The target, a RICIN domain-containing protein from Streptomyces, has this sequence: MKRKNRKKHCMSRLRAKSVVTTAISGLAITMGMITPAAAEPPPSFPVPYANGQSGTCLDWAGGTTVGVWHCNYGADNQAWGAERTSPNTWRFRNQASGACLDWSVETTRVGSWHCNGGLNQDWYVVSNQDDHDAVTYELRNKASGTCLDWSEGANRVGVWHCNGGNNQLWYIPLTP

The starting design is a 64-residue minibinder: MKLVDRVMKNDSKEEIIKLLEEVAEAIEDPQTSKYLRYIIYIFRNNGMKKGKKVARQVLEVLEA

In silico complex, binder last:
């Protein structure tokens, strides 16, 4: 089994490549401002998330059902907005349903539920990026302590002990 | 004028795509450039209405 390597004043993200822009960024660091090079946070606008092993996208299939499906770019039921809840935790709201990615304490299943601020809808996010790879995300549920996981045998999304496997790494597929 | 306003006011899909390609090539942050290319993909494959919806959602955050 192969492991991925590997394989972490508001400024606009639309800053152009320029010497002036670079100098401003370097000046903030030089002045001792604590702006460490952080892992890439998940974006607050809705985007698809594909599983690192299956290559299929996290998919709201209606009602409480969340799984994976072939990526259908532009589909609202595969678009998830990340809403920060603490410095390193997020909830994930589906664009189609308006509901959140939810680990049910009662059923132990991952699904969709109205966003309620519960710890079971709150996910620690760790991101990782090498120079040539897409950013990948590990999502660990704050209530269960386990990671969002695609089960190959069942072809289902659930949670499992965090093990760094490709089936527990998720990425934003930006184009085919 | 903000990039989102330039996109929303333009009635030509081809001109919107050209504008977004130029900005994506010039942008310092490679992840931001990739988000702009995602918008371009949506315009090409899902049409003007969906492209503008996605562009508004993304660009309003990026320009905040």
């Amino acid at each position: 089994m192969k492991r991925k390597n590997r394989k972490k004043h508001c400024m606009s993200r639309l800053r152009a490549k320029s010497v002036v822009t670079t100098a401003i960024s370097g000046l903030a660091i030089t002045m001792g401002m604590i702006t460490p090079a952080a892992a890439e946070p998940p974006p607050s606008f809705p985007v698809p998330y594909a599983n690192g092993q299956s290559g299929t996208c996290l998919d709201w299939a209606g009602g409480t059902t969340v799984g994976v499906w072939h990526c259908n770019y532009g589909a609202d039921n595969q678009a998830w907005g990340a809403e920060r809840t603490s410095p390193n935790t997020w909830r994930f709201r589906n664009q189609a349903s308006g509901a959140c990615l939810d680990w049910s304490v009662e059923t132990t299943r991952v699904g969709s539920w109205h966003c309620n601020g519960g710890l079971n809808q709150d996910w620690y996010v760790v991101s990782n990026q090498d120079d040539h790879d897409a950013v990948t995300y590990e999502l660990r549920n704050k209530a269960s302590g386990t990671c969002l996981d695609w089960s190959e045998g069942a072809n289902r999304v659930g949670v499992w002990h965090c093990n760094g496997g490709n089936n527990q790494l998720w990425y934003i597929p930006l184009t085919p | 004028m903000k990039l989102v306003d330039r996109v929303m006011k333009n009635d030509s899909k081809e001109e919107i795509i050209k504008l977004l390609e130029e900005v994506a090539e010039a942008i310092e942050d490679p992840q931001t450039s990739k988000y702009l290319r995602y918008i371009i993909y949506i315009f090409r494959n899902n049409g003007m209405k969906k492209g503008k919806k996605v562009a508004r959602q993304v660009l309003e955050v990026l320009e905040a």

The site is made almost entirely of target loops. It includes a mostly basic stretch from Arg13 to Lys17, a nonpolar patch formed by Pro43, Phe45, Pro46, Pro48 and Leu174, and an edge carrying Tyr73, Gly74 and Asp76. The binder meets it mainly with helices 3 and 4, along with the end of helix 2 and the loop that follows. All structures and binding effects described here come from computation rather than experiment.

Step 1 is Q57E, in binder helix 4, where Gln57 rests against the target's Pro46. Predicted affinity falls. Glu57 keeps that contact and adds a hydrogen bond to the target's Gln95, so the contacts alone do not explain the loss; the cost of partly burying a charge may contribute.

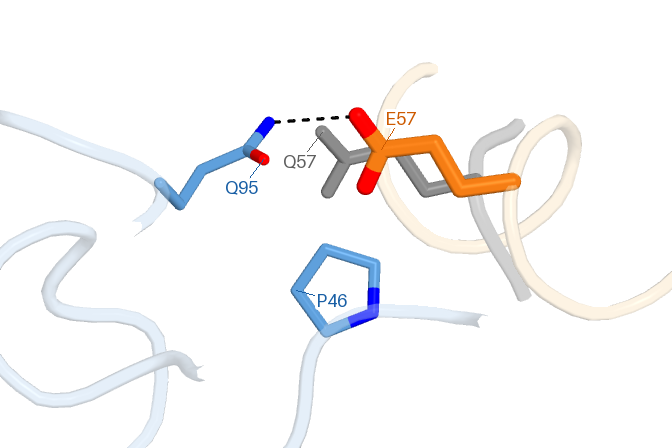
Q57E beside target Pro46 and Gln95, with the old side chain gray, the new one orange and target residues blue, as in all the close-ups. Throughout, dashed lines are the polar contacts of just the one model drawn; the text counts only contacts that most of the models share.

In step 2, K53L replaces a helix 4 lysine that forms a salt bridge with the target's Asp76. Predicted affinity is essentially unchanged. The binder shifts, and Leu53 only grazes the target's Gln95. The bridge seems dispensable, perhaps because binder Lys50 also pairs with Asp76 in the starting design.

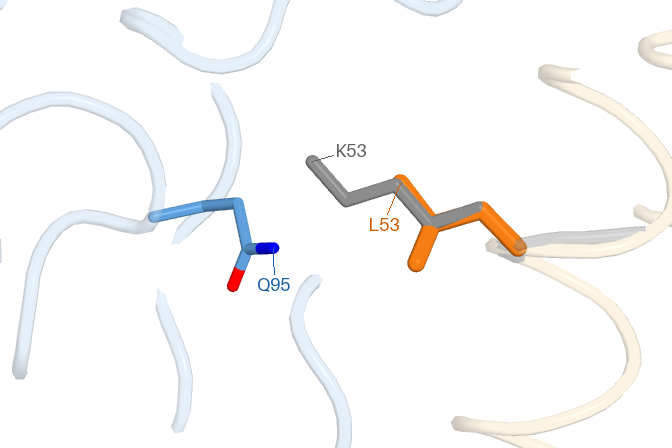
K53L near target Gln95, with the old binder laid onto the new pose.

Step 3, Y35S, moves to helix 3, where Tyr35 lies against the target's Pro43, Phe45 and Leu174. The mutation is predicted to destabilize the complex severely. No reliable binding pose emerges, probably because a small polar serine leaves this nonpolar patch uncovered.

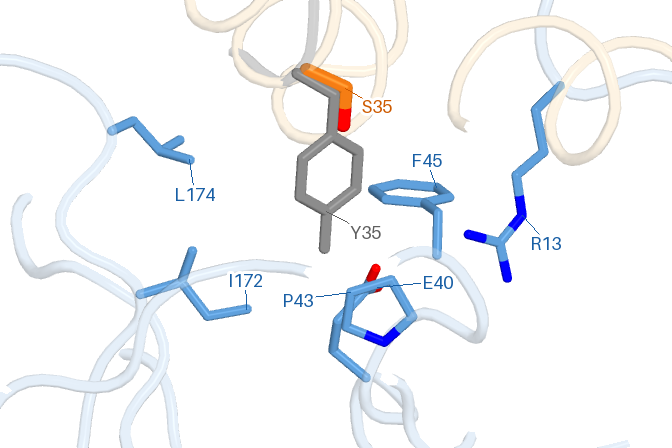
Y35S laid onto the earlier pose, among target Pro43, Phe45 and Leu174.

Step 4 tries Y35V, offering the same three target residues a small hydrophobic side chain. The modelled interface deteriorates sharply, and again the binder cannot be placed with confidence. Hydrophobicity alone appears insufficient: valine lacks the ring's reach and is less comfortable in a helix.

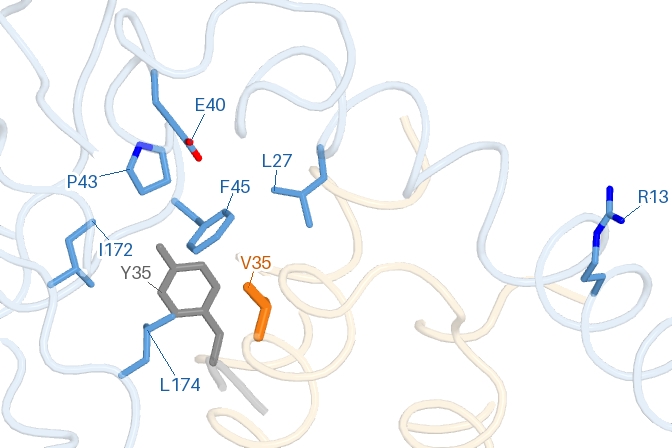
Y35V with target Glu40, Pro43, Phe45 and Leu174.

In step 5, T32I changes a helix 3 threonine that touches the target's Arg13 and hydrogen-bonds to its backbone. The modelled interface is about as good as before. In a shifted pose, Ile32 still leans on Arg13, suggesting that nonpolar contact can stand in for the hydrogen bond.

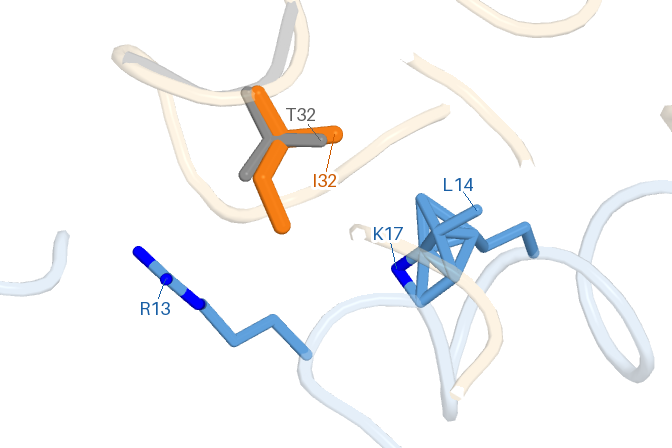
T32I near target Arg13, Leu14 and Lys17, with the old binder laid onto the new pose.

Step 6 is I27E, in the loop before helix 3, where Ile27 contacts the target's Leu14. Little change in affinity is expected. The pose moves, Glu27 merely brushes the target's Arg15, and binder Leu3 and Leu62 also lose Leu14. That hydrophobic cluster may contribute little, or an acid near this basic stretch may compensate.

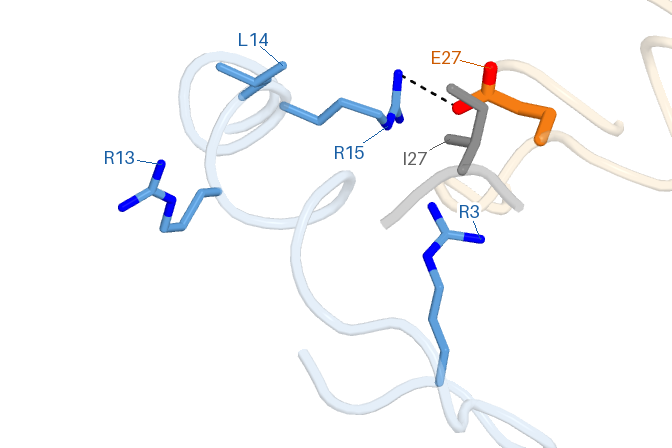
I27E near target Arg13, Leu14 and Arg15.

Step 7, Y38N, replaces the helix 3 tyrosine that sits against the target's Pro48 and Leu174. Predicted affinity falls steeply, and the model finds no dependable pose. A short polar amide presumably cannot supply the broad nonpolar face these two residues need.

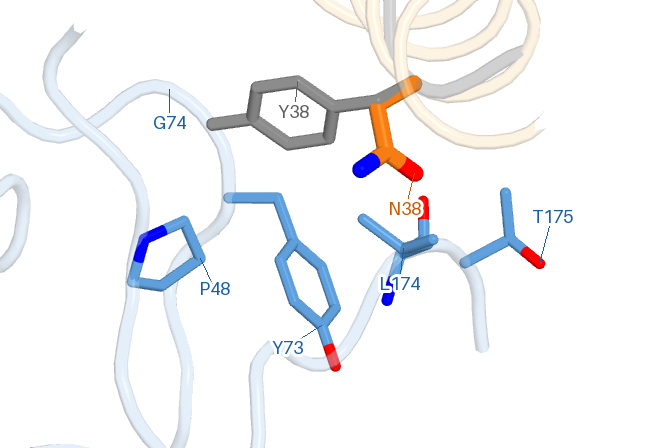
Y38N laid onto the earlier pose, near target Pro48, Tyr73 and Leu174.

In step 8, K34R alters a helix 3 lysine that lies along the target's Leu174. This mutation is expected to enhance affinity, and it becomes the running best. Arg34 keeps Leu174, adds contact with the target's Ala134 and hydrogen-bonds to the backbone of His132 and Asp133. Its longer reach and multiple hydrogen-bond donors probably let it engage a loop that lysine misses.

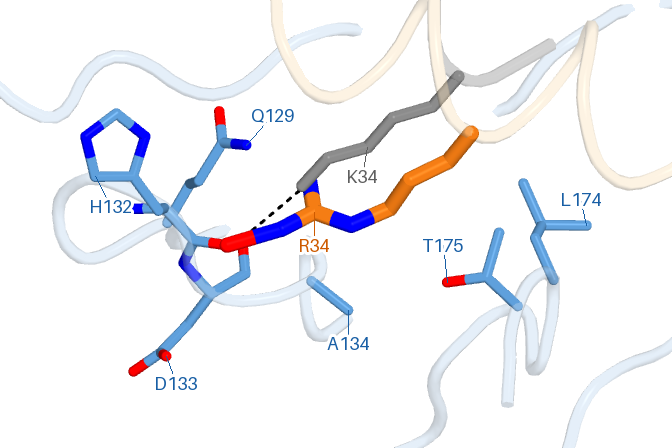
K34R with target His132, Asp133, Ala134 and Leu174.

Step 9 makes R34D, putting an acid in place of the arginine that links those two target loops. The modelled interface deteriorates badly. The binder shifts, and Asp34 retains only the Leu174 contact. Aspartate is short, cannot donate hydrogen bonds to backbone carbonyls and may be repelled by the target's Asp133.

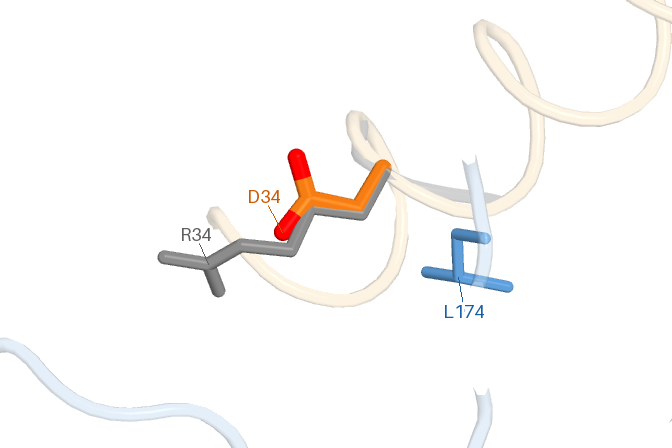
R34D beside target Leu174, with the old binder laid onto the new pose.

Step 10, Y38F, removes the hydroxyl from the binder ring that touches the target's Pro48 and Leu174. Predicted affinity holds roughly steady. Phe38 keeps both contacts despite a shift in pose. Taken with Y38N, this suggests that the ring matters far more than its hydroxyl.

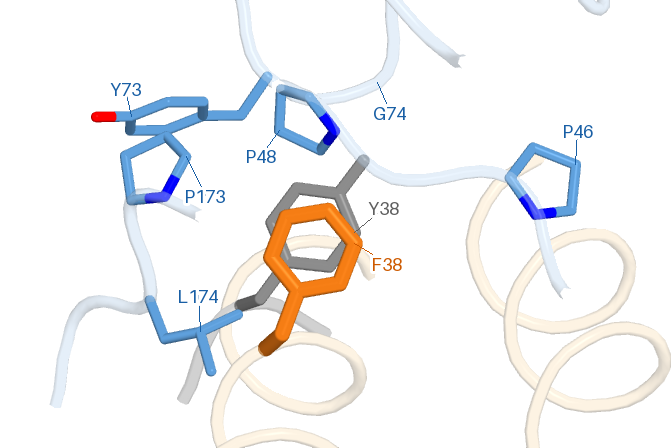
Y38F with target Pro46, Pro48 and Leu174.

In step 11, L62Y enlarges a residue near the end of helix 4 that contacts the target's Leu14 and Phe45. The change is predicted to destabilize the complex. Tyr62 keeps only Phe45, and as the binder moves, its Asp29 loses a salt bridge to target Arg13 and its Gln31 loses target Val135. The ring may be too bulky for the original fit.

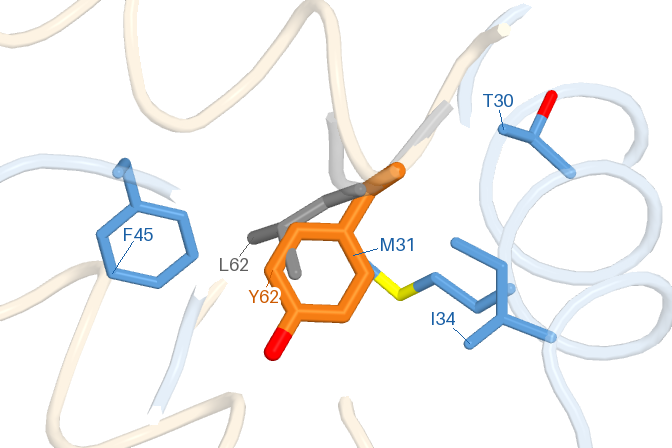
L62Y near target Ile34 and Phe45, with the old binder laid onto the new pose.

Step 12 is N46F, in helix 3, where Asn46 makes only glancing contact with the target's Tyr73 and Gly74. A large reduction in affinity is expected. Phe46 does settle against both, but the pose shifts, separating binder Ile42 from Tyr73 and binder Asp29 from target Arg13. The new packing seems to come at the expense of the wider fit.

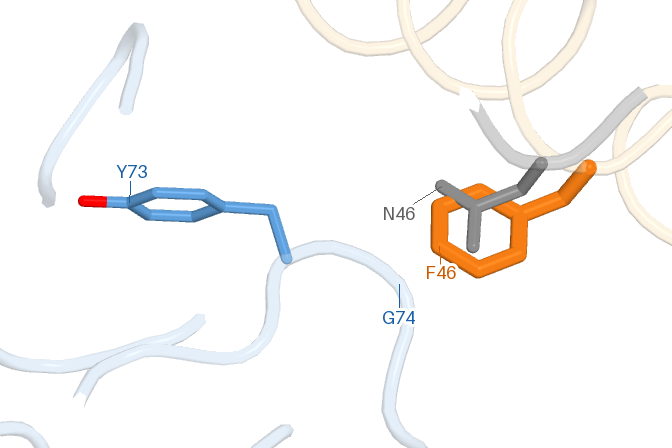
N46F with target Tyr73 and Gly74.

Step 13, Q31N, shortens a side chain at the start of helix 3 that touches the target's Glu40 and Val135. The modelled interface improves, and the mutation joins K34R in the running best. Asn31 keeps Glu40 and trades Val135 for a hydrogen bond to the target's Gln129, while binder Glu28 gains a salt bridge with target Arg15. The shorter amide probably suits the spacing of these polar neighbors.

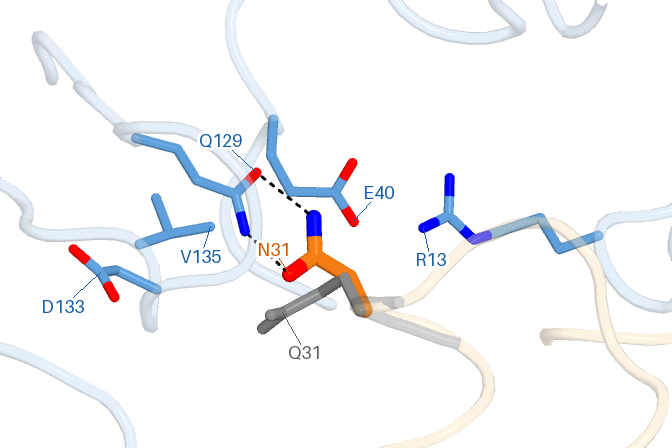
Q31N among target Glu40, Gln129 and Val135, with the old binder laid onto the new pose.

Step 14 tests Y35I at the tyrosine covering the target's Pro43, Phe45 and Leu174. Predicted affinity falls a long way. Ile35 reaches only Phe45, and in the altered pose binder residues 25 to 27 lose their contacts with target Lys17 and Leu14. Like serine and valine, isoleucine appears unable to span the patch as a flat ring does.

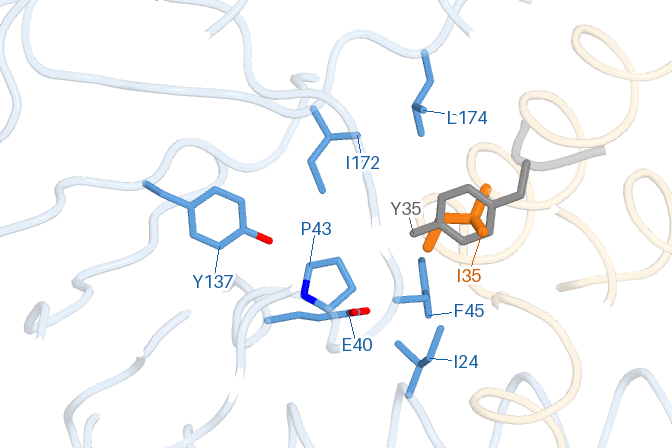
Y35I with target Pro43, Phe45 and Leu174.

In step 15, R37H changes a helix 3 arginine that scarcely reaches the target's Thr175. The substitution is expected to reduce affinity. His37 has no consistent target contact, but losing so faint an interaction does not readily explain the result. Arginine's charge or helix preference might matter.

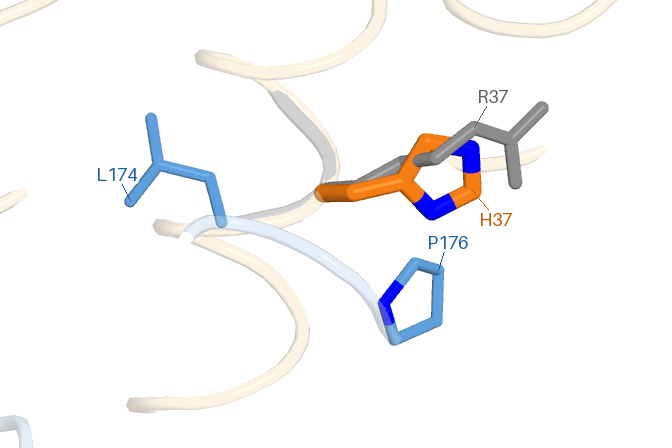
R37H near target Leu174 and Pro176, with the old binder laid onto the new pose.

Step 16 is Y41L, further along helix 3, where Tyr41 meets the target's Tyr73. Predicted affinity rises, and the running best takes on this mutation too. Leu41 touches both Tyr73 and Leu174. Binder Tyr35 also gains a hydrogen bond to target Glu40, Tyr38 reaches target Val47, and Arg34 recovers its bond to the Asp133 backbone. The smaller side chain may let the whole helix seat more closely.

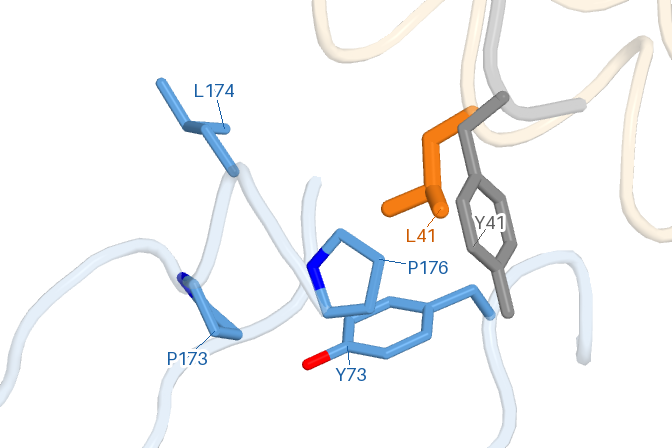
Y41L with target Tyr73, Pro173 and Leu174.

Step 17, R34K, restores lysine where Arg34 binds the target's Asp133 backbone and lies along Leu174. This is predicted to destabilize the complex greatly. Lys34 keeps only Leu174 and the binder shifts, losing backbone hydrogen bonds to target Lys17 despite new contacts with target Met11 and Glu40. Positive charge alone is evidently not enough; arginine's reach and hydrogen bonding seem to steady the pose.

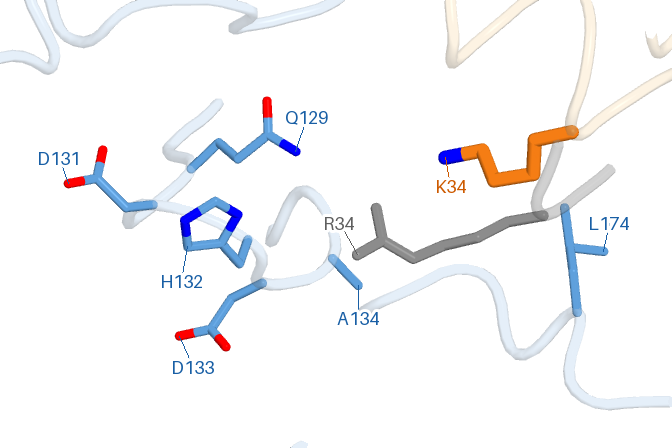
R34K near target His132, Asp133 and Leu174.

In step 18, E25R reverses the charge of a helix 2 residue whose backbone hydrogen-bonds to the target's Lys17. The modelled interface neither improves nor deteriorates appreciably. Arg25 makes the same bond, as might be expected for a contact that does not use the binder's side chain.

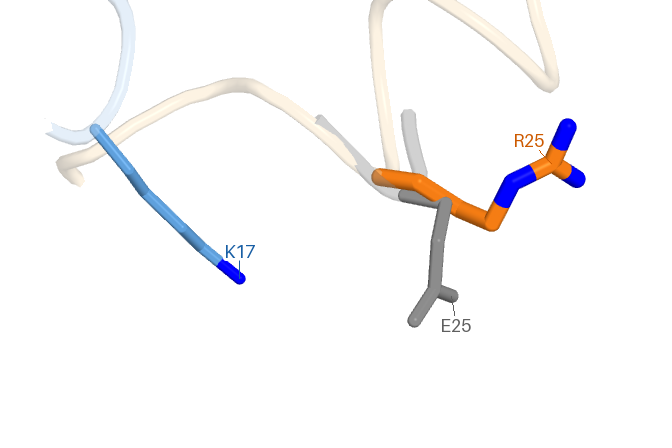
E25R beside target Lys17.

Step 19, V58W, puts tryptophan in helix 4, where Val58 touches the target's Phe45. The modelled interface deteriorates markedly. Trp58 keeps Phe45, adds target Val47 and Leu174, and hydrogen-bonds to the Pro46 backbone. However, binder Tyr38 loses Val47 and gains target Tyr73 and Gly74, while binder Tyr35 and Asn46 lose hydrogen bonds to target Glu40 and Tyr73. The indole probably crowds helix 3 out of its preferred fit.

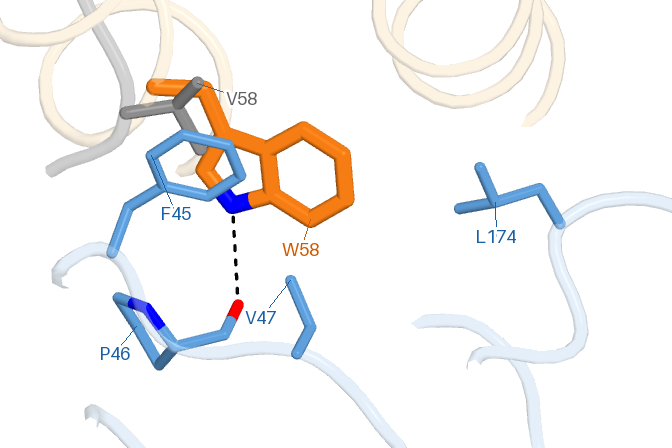
V58W with target Phe45, Pro46, Val47 and Leu174.

The best design overall is Q31N/K34R/Y41L, which has a confidently modelled interface and a predicted affinity far above that of the start: MKLVDRVMKNDSKEEIIKLLEEVAEAIEDPNTSRYLRYIILIFRNNGMKKGKKVARQVLEVLEA

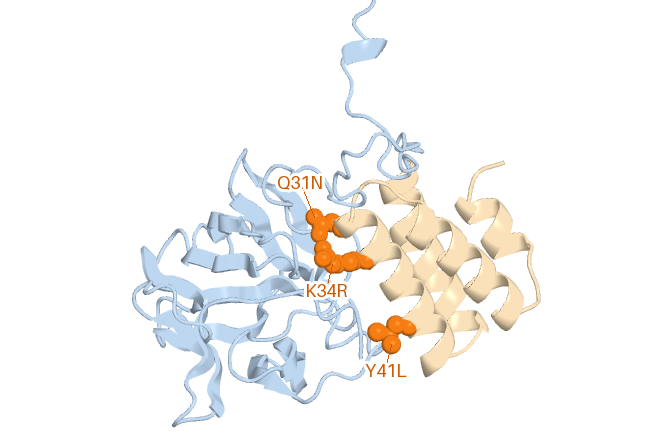
The whole final complex, with the target pale blue, the binder pale orange and the side chains that differ from the start as orange spheres.

The predictions favor a binder anchored by helix 3. They call for tyrosine at position 35, over the target's Pro43 and Phase-matched neighbor Phe45, and an aromatic ring at 38, against Pro48 and Leu174. Arginine is preferred at 34 to reach the target's Asp133 backbone, asparagine at 31 to bond with Gln129, and leucine at 41 to touch both Tyr73 and Leu174. Binder positions 25, 27, 32 and 53 each tolerate the one substitution tried, while Arg37 and Gln57 are better kept than changed to histidine and glutamate, respectively.

The models argue against small or branched side chains at 35, a short polar one at 38, and lysine or aspartate at 34. They also disfavor large aromatics in place of binder Asn46, Val58 and Leu62, where the extra bulk, even when it adds local contacts, tends to disturb the fit elsewhere.